Mutating a minibinder against a fungal ankyrin repeat protein

The starting design was an 88-residue helical minibinder set against an ankyrin repeat-containing domain protein from Hypocreomycetidae, possibly a single domain of the full protein. All structures and binding outcomes here were predicted computationally, and none was measured in an experiment.

Target sequence: MDPDNDRFPLHTAAREGRATVAEALLKADPKLSQRKDDDGRFPIHWAASSNNLDIMLLLANQRSFDADVQDDSGWSPLMISASVPDSEAILKLLIQRDADINLKNTSGQVNTPLTSPPQPLHG

Starting design: SLEEELERIASRHSEKARELFRAFVKLMYLVRESSSLNKKRKIRLAKKFYRGFSKPFAKEFKGGSPEGEEFLKLFEEYFKEILKELEQ

This is the structural model for those sequences.
């Protein structure tokens, strides 16, 4: 059996809750957090659906963090987490981080976003 | 109430619509009940979440159906009620 190479290792780590792997991947290549997989999702969407706070914390510390980034179905990480049972910790984190980012940027801008204008996301 | 009516319409339409509406209600509850957010932040976040949910709701109802038009109209009224409460 030929093992497949994982084209989206940060997405897999986020979906499966492998926070140590996700941290190592982000340290090696922060741009992995800005990559869409074949389902049109960024890793943050999988962290939301898996309800994994440790991975969400890692992603929320990235310069490209955007709690509103939508997958190809139009779902943001906040919307996904709101639909997941027992998600209050992630929801409070995402709400607080969104509020803190807005305070630091009184003009409503976030620090050097790569793909997060207030418009619909690239997908 | 508008919340009950909206949930009934969404649930009759699809499980996705029901889940979207319940997610919106949950997010609004967390914003409204937060002890760490001041009024201005609550209003800003509520408006942001309303805008974020408008696109997936429009997709789910496929614009133009009488059911979808009714939902989106009531959803806007429901959101205006939330804003009125937050602004008090």
């Amino acid at each position: 059996m030929d093992p497949d190479n994982d084209r989206f290792p940060l997405h897999t780590a986020a979906r499966e809750g492998r926070a140590t792997v996700a941290e190592a991947l982000l340290k090696a290549d922060p741009k992995l957090s800005q990559r869409k997989d074949d389902d049109g999702r960024f890793p943050i969407h999988w962290a939301a659906s898996s309800n994994n706070l440790d991975i969400m914390l890692l992603l929320a510390n990235q310069r490209s963090f955007d709690a509103d980034v939508q997958d190809d179905s139009g779902w943001s990480p906040l919307m996904i987490s709101a639909s997941v049972p027992d998600s209050e910790a992630i929801l409070k984190l995402l709400i607080q981080r969104d509020a803190d980012i807005n305070l630091k940027n009184t003009s409503g801008q976030v620090n050097t976003p790569l793909t997060s204008p207030p418009q619909p996301l690239h997908g | 109430s508008l919340e009950e009516e909206l949930e009934r319409i969404a649930s009759r339409h699809s499980e996705k619509a029901r889940e979207l509406f319940r997610a919106f209600v949950k997010l609004m509850y967390l914003v409204r009940e937060s002890s760490s957010l001041n009024k201005k932040r609550k209003i800003r976040l509520a408006k942001k979440f309303y805008r974020g949910f408008s696109k997936p709701f429009a997709k789910e109802f496929k614009g133009g159906s009488p059911e979808g038009e009714e939902f989106l109209k009531l959803f806007e009224e429901y959101f205006k009620e939330i804003l009125k409460e937050l602004e008090q």

The binder met the target with its second and third helices. On helix 2, Leu20 lay against target Trp75, while Ala23, Leu27 and Leu30 covered a nonpolar patch formed by target Leu78, Ala82, Leu91 and Ile95. Binder Lys26 hydrogen-bonded to target Val84 and Ser87. On helix 3, Phe49 met target Leu78 and Ile95, Phe53 and Pro56 rested on target Met79, and Lys48 formed salt bridges with target Asp68 and Asp98. Each candidate carried mutations in the binder and was compared with the baseline, the best design up to that point.

Candidate 1. Leu20Glu, Leu27Phe, Leu45Met and Lys55Leu were made together. Leu20 had touched target Trp75, Leu27 target Leu78 and Ala82, and Leu45 target Asp98, while Lys55 had only grazed target Gln70. With these applied, binding was presumably much reduced, and the baseline stood. The binder could not be placed reliably, so no new contacts could be read. A charge beside the tryptophan or a bulky ring in the nonpolar patch might have been responsible, but the mutations could not be separated.

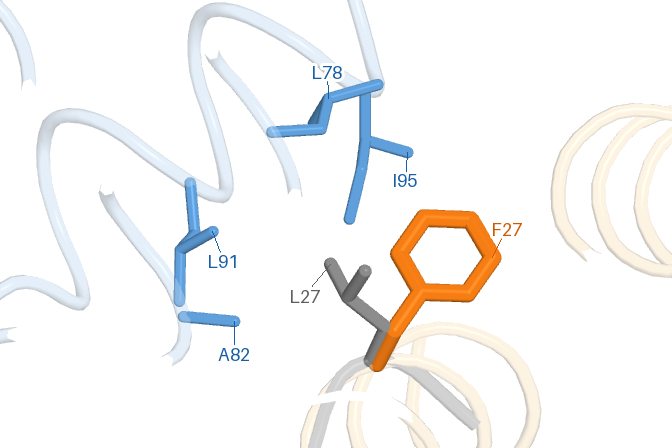
Leu27Phe laid onto the earlier pose near target Leu78, Ala82, Leu91 and Ile95, with the old side chain gray, the new one orange and target residues blue. The close-ups each come from a single predicted structure, whose polar contacts are dashed; the text counts only contacts that most of the models share.

Candidate 2. Lys26Arg was paired with Phe79Ala. Lys26, on helix 2, had touched target Ala82 and Leu91 and hydrogen-bonded to target Ser87 and the Val84 backbone. Phe79, on helix 4, had no lasting target contact. Versus the baseline, this variant was probably the stronger binder, and it became the new baseline. Arg26 kept the lysine's contacts and added a hydrogen bond to the target Ala82 backbone, while binder Ala23 reached target Ser83. Ala79 stayed off the interface. A guanidinium group can donate to several backbone carbonyls at once, a plausible source of the gain, although the arginine was not tested alone.

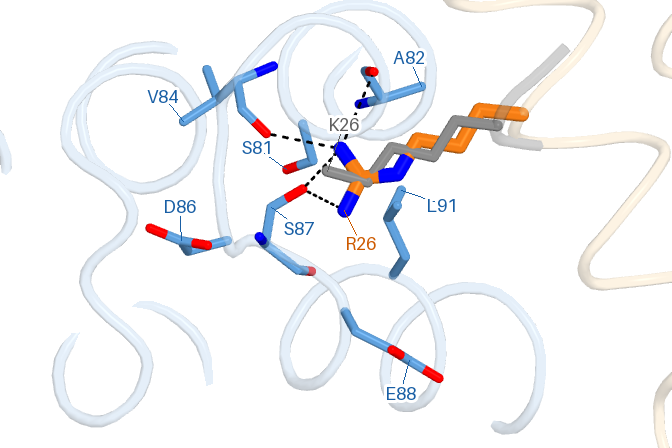
Lys26Arg among target Ala82, Val84, Ser87, Glu88 and Leu91.

Candidate 3. Glu19Gln and Ser54Gly changed a helix 2 residue that brushed target Ser83 and a helix 3 residue with no regular partner. The pair was predicted to be detrimental to binding and was dropped. Neither new residue held a target contact. The pose shifted, bringing binder Leu27 to target Met79 and binder Phe53 to target Pro113, and parting binder Ala23 from target Ser83. The contacts gave no clear explanation, though glycine may have loosened the helix.

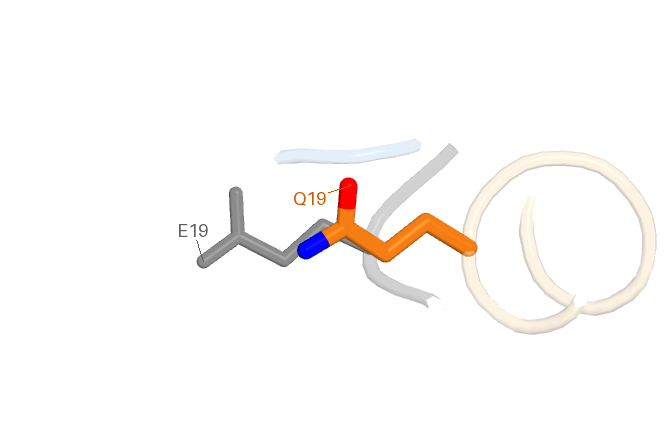
Glu19Gln, with no target residue near enough to be drawn.

Candidate 4. Arg26Gln replaced the arginine that bonded to target Ala82, Val84 and Ser87 and leaned on target Leu91. The short version: likely worse binding, so arginine stayed. Gln26 retained only the contact with target Leu91. This single mutation showed that the position mattered, probably because a shorter, neutral side chain could not reproduce the hydrogen bonds.

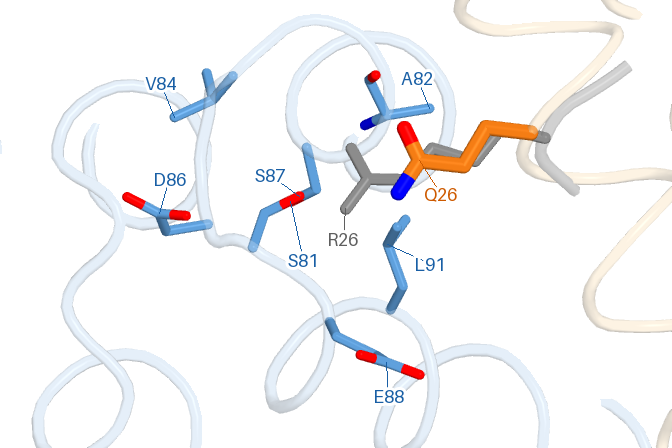
Arg26Gln beside target Ala82, Val84, Ser87 and Leu91.

Candidate 5. Ala23Gln was combined with Leu37Ser. Ala23 had sat against target Ala82 and Ser83, and the loop residue Leu37 had lightly touched target Ile95 and Ala99. With both applied, binding was presumably weakened sharply, and neither was kept. No dependable pose emerged. An alanine lying directly against a target helix may leave little room for glutamine, though the loss of the leucine could also have contributed.

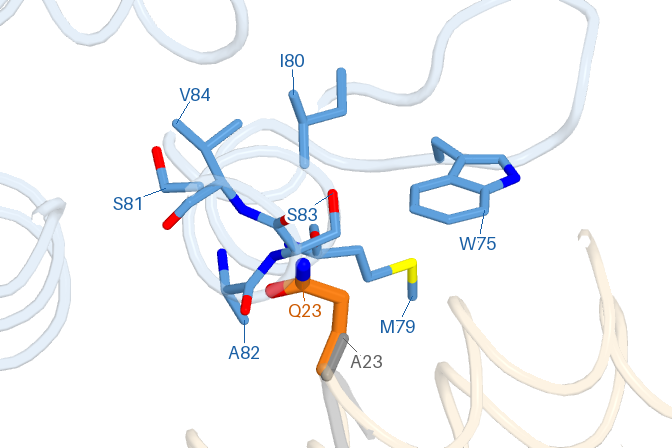
Ala23Gln laid onto the earlier pose, near target Trp75, Met79, Ala82 and Ser83.

Candidate 6. Leu20Arg and Ala23Tyr altered neighboring turns of helix 2, where Leu20 had met target Trp75 and Ala23 target Ala82 and Ser83. Against the baseline, this variant was probably the weaker binder by a wide margin, and it was discarded. Its position on the target was again uncertain. A tyrosine ring in the space of a methyl group seemed likely to hold the helices apart, and arginine brought charge to a nonpolar contact.

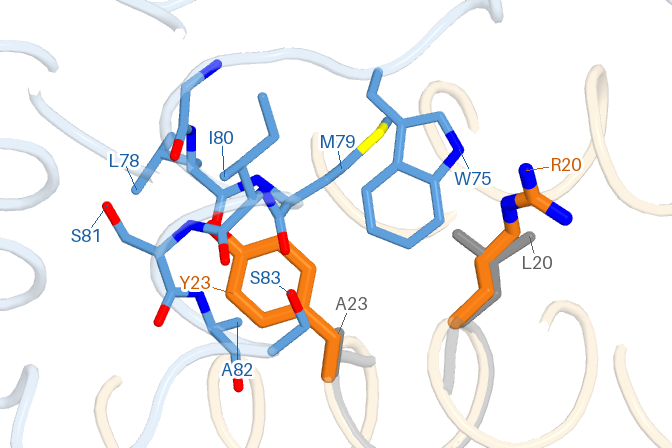
Ala23Tyr and Leu20Arg laid onto the earlier pose, near target Trp75, Met79, Ala82 and Ser83.

Candidate 7. Gly52Met added a side chain on helix 3, where the glycine had been only just in reach of target Met79. Applied to this binder, it was predicted to be beneficial for binding, and it entered the baseline. Met52 settled against target Met79. As the sole mutation it could take the credit: it probably filled space that glycine had left empty, and methionine also favors a helix more than glycine does.

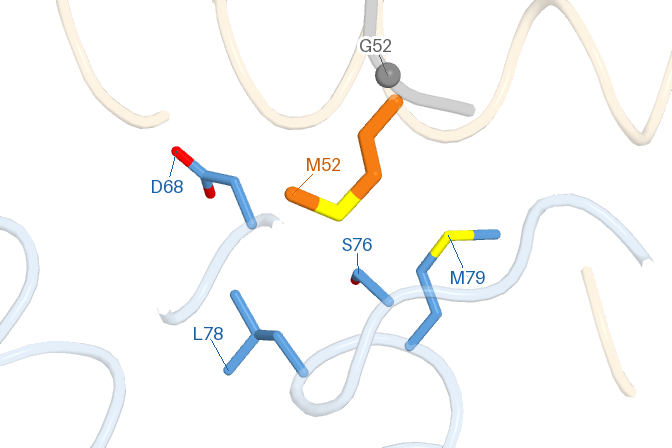
Gly52Met near target Asp68, Ser76, Leu78 and Met79.

Candidate 8. Leu20Gln, Ala23Asn, Leu27Ile and Phe49Trp were introduced at once. Leu20 had contacted target Trp75, Ala23 target Ala82, Leu27 target Leu78 and Ala82, and Phe49 target Leu78. In short, binding was likely far worse, and the baseline was unchanged. Gln20 only skimmed the tryptophan. Asn23 touched target Ala82 and Ser83, Ile27 and Trp49 kept their predecessors' partners, and binder Met52 lost target Met79. Polar groups and altered shapes probably spoiled a close nonpolar fit, with no single mutation identifiable as the cause.

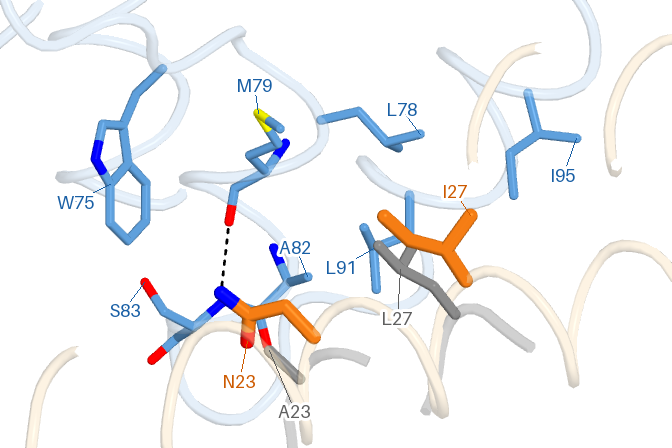
Leu27Ile and Ala23Asn facing target Leu78, Met79, Ala82 and Ser83.

Candidate 9. The mutations were Leu30Val, Arg41Gln and Met52Gln. Leu30 had touched target Leu91 and Ile95, Arg41 had lain on target Leu103 and bonded to the target Ala99 backbone, and Met52 had met target Met79. With these applied, binding was presumably about maintained, and the baseline was retained. Val30 kept only target Ile95, Gln41 made faint contact with the arginine's partners, and Gln52 hydrogen-bonded to target Asp68. Binder Leu27 traded target Ala82 for Ile95. The new polar bond may have offset the lost contacts, or each change may simply have been tolerated.

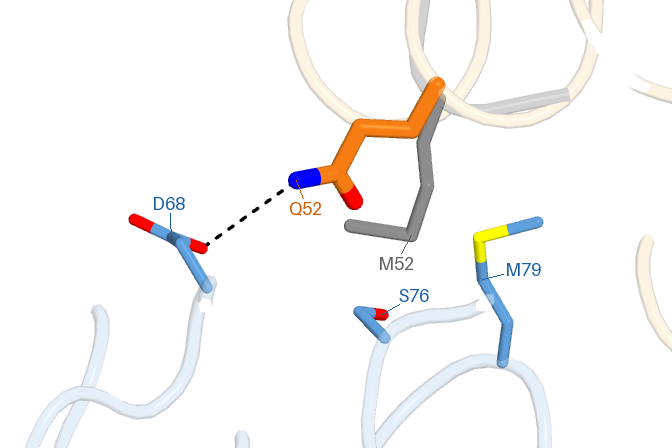
Met52Gln near target Asp68, Ser76 and Met79, with the old binder laid onto the new pose.

Candidate 10. Arg26Ile was made with Arg44His. In this baseline Arg26 had a salt bridge to target Glu88, hydrogen bonds to target Ala82, Val84 and Ser87, and contact with target Leu91. Arg44, on helix 3, had rested on target Asn102. The variant was probably a much weaker binder than the baseline and was set aside. The pose moved, and Ile26 merely brushed target Ala82 and Leu91, while His44 still met target Asn102. As with glutamine, losing the polar network at position 26 was the likeliest cause.

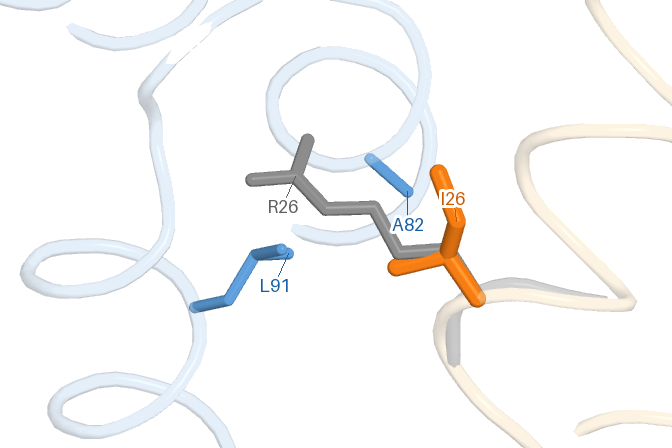
Arg26Ile near target Ala82 and Leu91, with the old binder laid onto the new pose.

Candidate 11. Leu20Glu, Phe53Ala and Pro56Leu replaced the leucine on target Trp75 and two residues on target Met79. The set was predicted to be detrimental to binding and was not carried forward. Glu20 stayed against the tryptophan and hydrogen-bonded to it, so glutamate here did not by itself prevent docking. Ala53 lost contact, and Leu56 met target Gly74 instead. Although binder Leu27 reached target Met79, uncovering that methionine at positions 53 and 56 was a plausible cost.

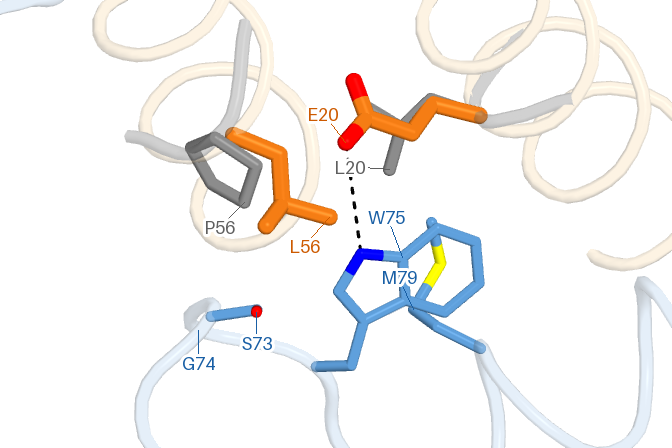
Pro56Leu and Leu20Glu near target Gly74, Trp75 and Met79, with the old binder laid onto the new pose.

Candidate 12. Leu27Ile and Leu45Asp changed the leucine on target Leu78 and Ala82 and the leucine on target Asp98. The short version: likely worse binding, with the baseline left in place. Ile27 kept the same partners, but Asp45 put a negative charge close to target Asp98. Repulsion was the more evident explanation, though a cost from the branched isoleucine could not be excluded.

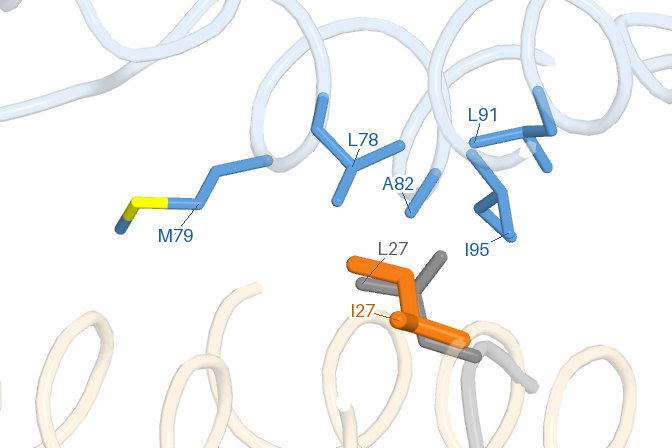
Leu27Ile among target Leu78, Met79, Ala82, Leu91 and Ile95.

Candidate 13. Glu19Ile on helix 2, Ser34Glu in a loop, and Lys80Glu and Glu87Arg on helix 4 all replaced residues without a persistent target contact. With these applied, binding was presumably enhanced, and all four joined the baseline. Ile19 grazed target Ser83 and Glu34 grazed target Lys92, while Glu80 and Arg87 made no regular contact. Such light touches did not account for the gain, which may have come from charge distribution or the binder's own fold.

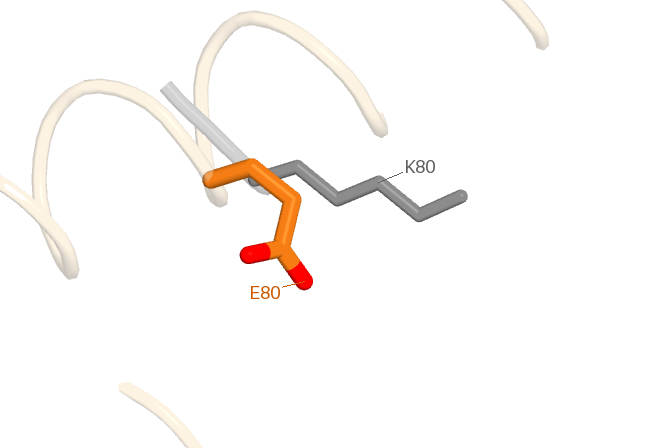
Lys80Glu, with no target residue within drawing range.

Candidate 14. Leu30Tyr, Leu37Arg and Pro56Met were tried together. Leu30 had touched target Leu91, Leu37 had skimmed target Ile95, Gln96 and Ala99, and Pro56 had met target Met79. Versus the baseline, this was probably the weaker binder, and it was dropped. Tyr30 spread across target Glu88, Leu91, Lys92 and Ile95, Met56 covered target Gly74, Trp75 and Met79, and Arg37 lost contact. The pose shifted: binder Arg44 reached target Val110 and binder Lys47 bonded to the nearby target backbone, but binder Arg41 and Leu45 left target Leu103 and Asp98. The larger side chains may have gained contacts at the expense of the overall fit.

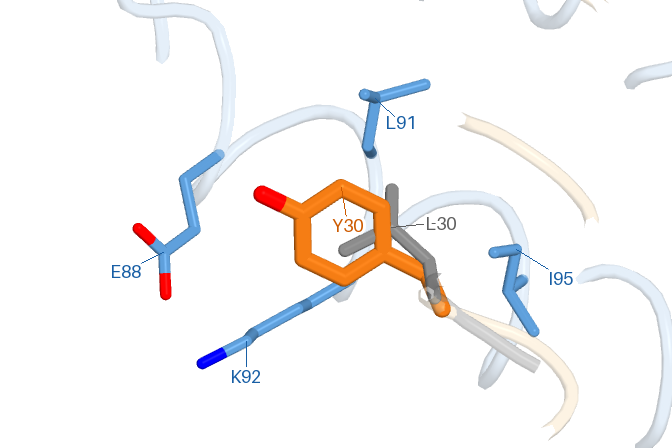
Leu30Tyr against target Glu88, Leu91, Lys92 and Ile95, with the old binder laid onto the new pose.

Candidate 15. Leu30Tyr was combined with Glu34Asp and Phe53Thr. Leu30 had lain on target Leu91, Glu34 had brushed target Lys92, and Phe53 had covered target Met79. These were predicted to be detrimental to binding, and the baseline held. Tyr30 touched target Glu88 and Leu91, Asp34 lost contact, and Thr53 still reached the methionine. The pose moved, as in the other tyrosine variant, suggesting crowding at position 30, although threonine also offered less nonpolar surface than phenylalanine.

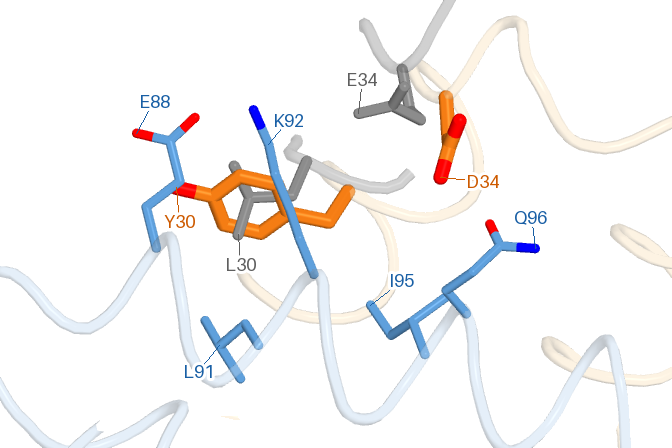
Leu30Tyr and Glu34Asp near target Glu88, Leu91, Lys92, Ile95 and Gln96.

Candidate 16. Arg41Gln, Lys55Gln and Pro56Val all lay on helix 3. Arg41 had touched target Leu103, Lys55 had no stable partner, and Pro56 had met target Met79. In short, binding was likely better, and the three were adopted. Gln41 kept target Leu103, Gln55 brushed target Gln70, and Val56 nestled against target Gly74, Trp75 and Met79. Binder Lys40 and Ile43 gained target Val110, and binder Leu27 exchanged target Ala82 for Ile95. Compact valine may have suited this spot, but methionine had reached the same partners in a losing candidate, so the credit remained shared.

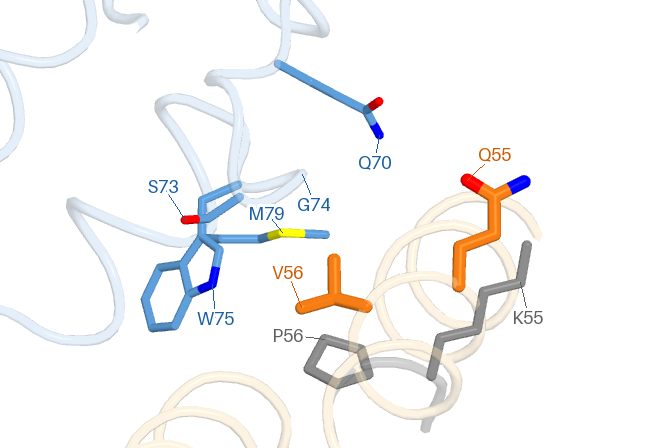
Pro56Val and Lys55Gln near target Gln70, Gly74, Trp75 and Met79.

Candidate 16 was the best design overall, predicted to bind far better than the start and with a confidently modelled interface. It carried Glu19Ile, Lys26Arg, Ser34Glu, Arg41Gln, Gly52Met, Lys55Gln, Pro56Val, Phe79Ala, Lys80Glu and Glu87Arg.

Final design: SLEEELERIASRHSEKARILFRAFVRLMYLVREESSLNKKQKIRLAKKFYRMFSQVFAKEFKGGSPEGEEFLKLFEEYAEEILKELRQ

In this model the interface extended along the target loop from Thr106 to Thr115. Binder Arg44, Lys47, Glu80 and Arg87 hydrogen-bonded to its backbone, although the last two had shown no regular contact when introduced. Binder Tyr50 and Leu83 lay against target Leu114.

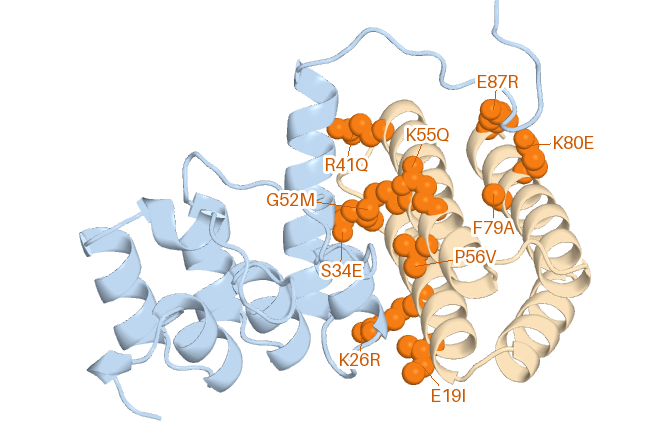
The final complex, with the target pale blue, the binder pale orange and side chains that differ from the start as orange spheres.

For this target, the predictions favored a close nonpolar fit bordered by polar anchors. On binder helix 2, that meant Leu20 on target Trp75, a small Ala23 against target Ala82, and Leu27 and Leu30 over target Leu78, Leu91 and Ile95. Position 26 favored arginine, able to reach the target backbone, Ser87 and Glu88. On helix 3, the favored arrangement put Phe49 on target Leu78, surrounded target Met79 with Met52, Phe53 and Val56, and kept Lys48 between target Asp68 and Asp98. Glutamine appeared acceptable at 41 and possibly at 52.

The predictions disfavored glutamine or isoleucine at binder position 26. With less certainty, since these changes came in groups, they also disfavored larger residues at 23, polar or charged ones at 20, replacing Leu27, tyrosine at 30, small residues at 53, and an acid at 45 facing target Asp98.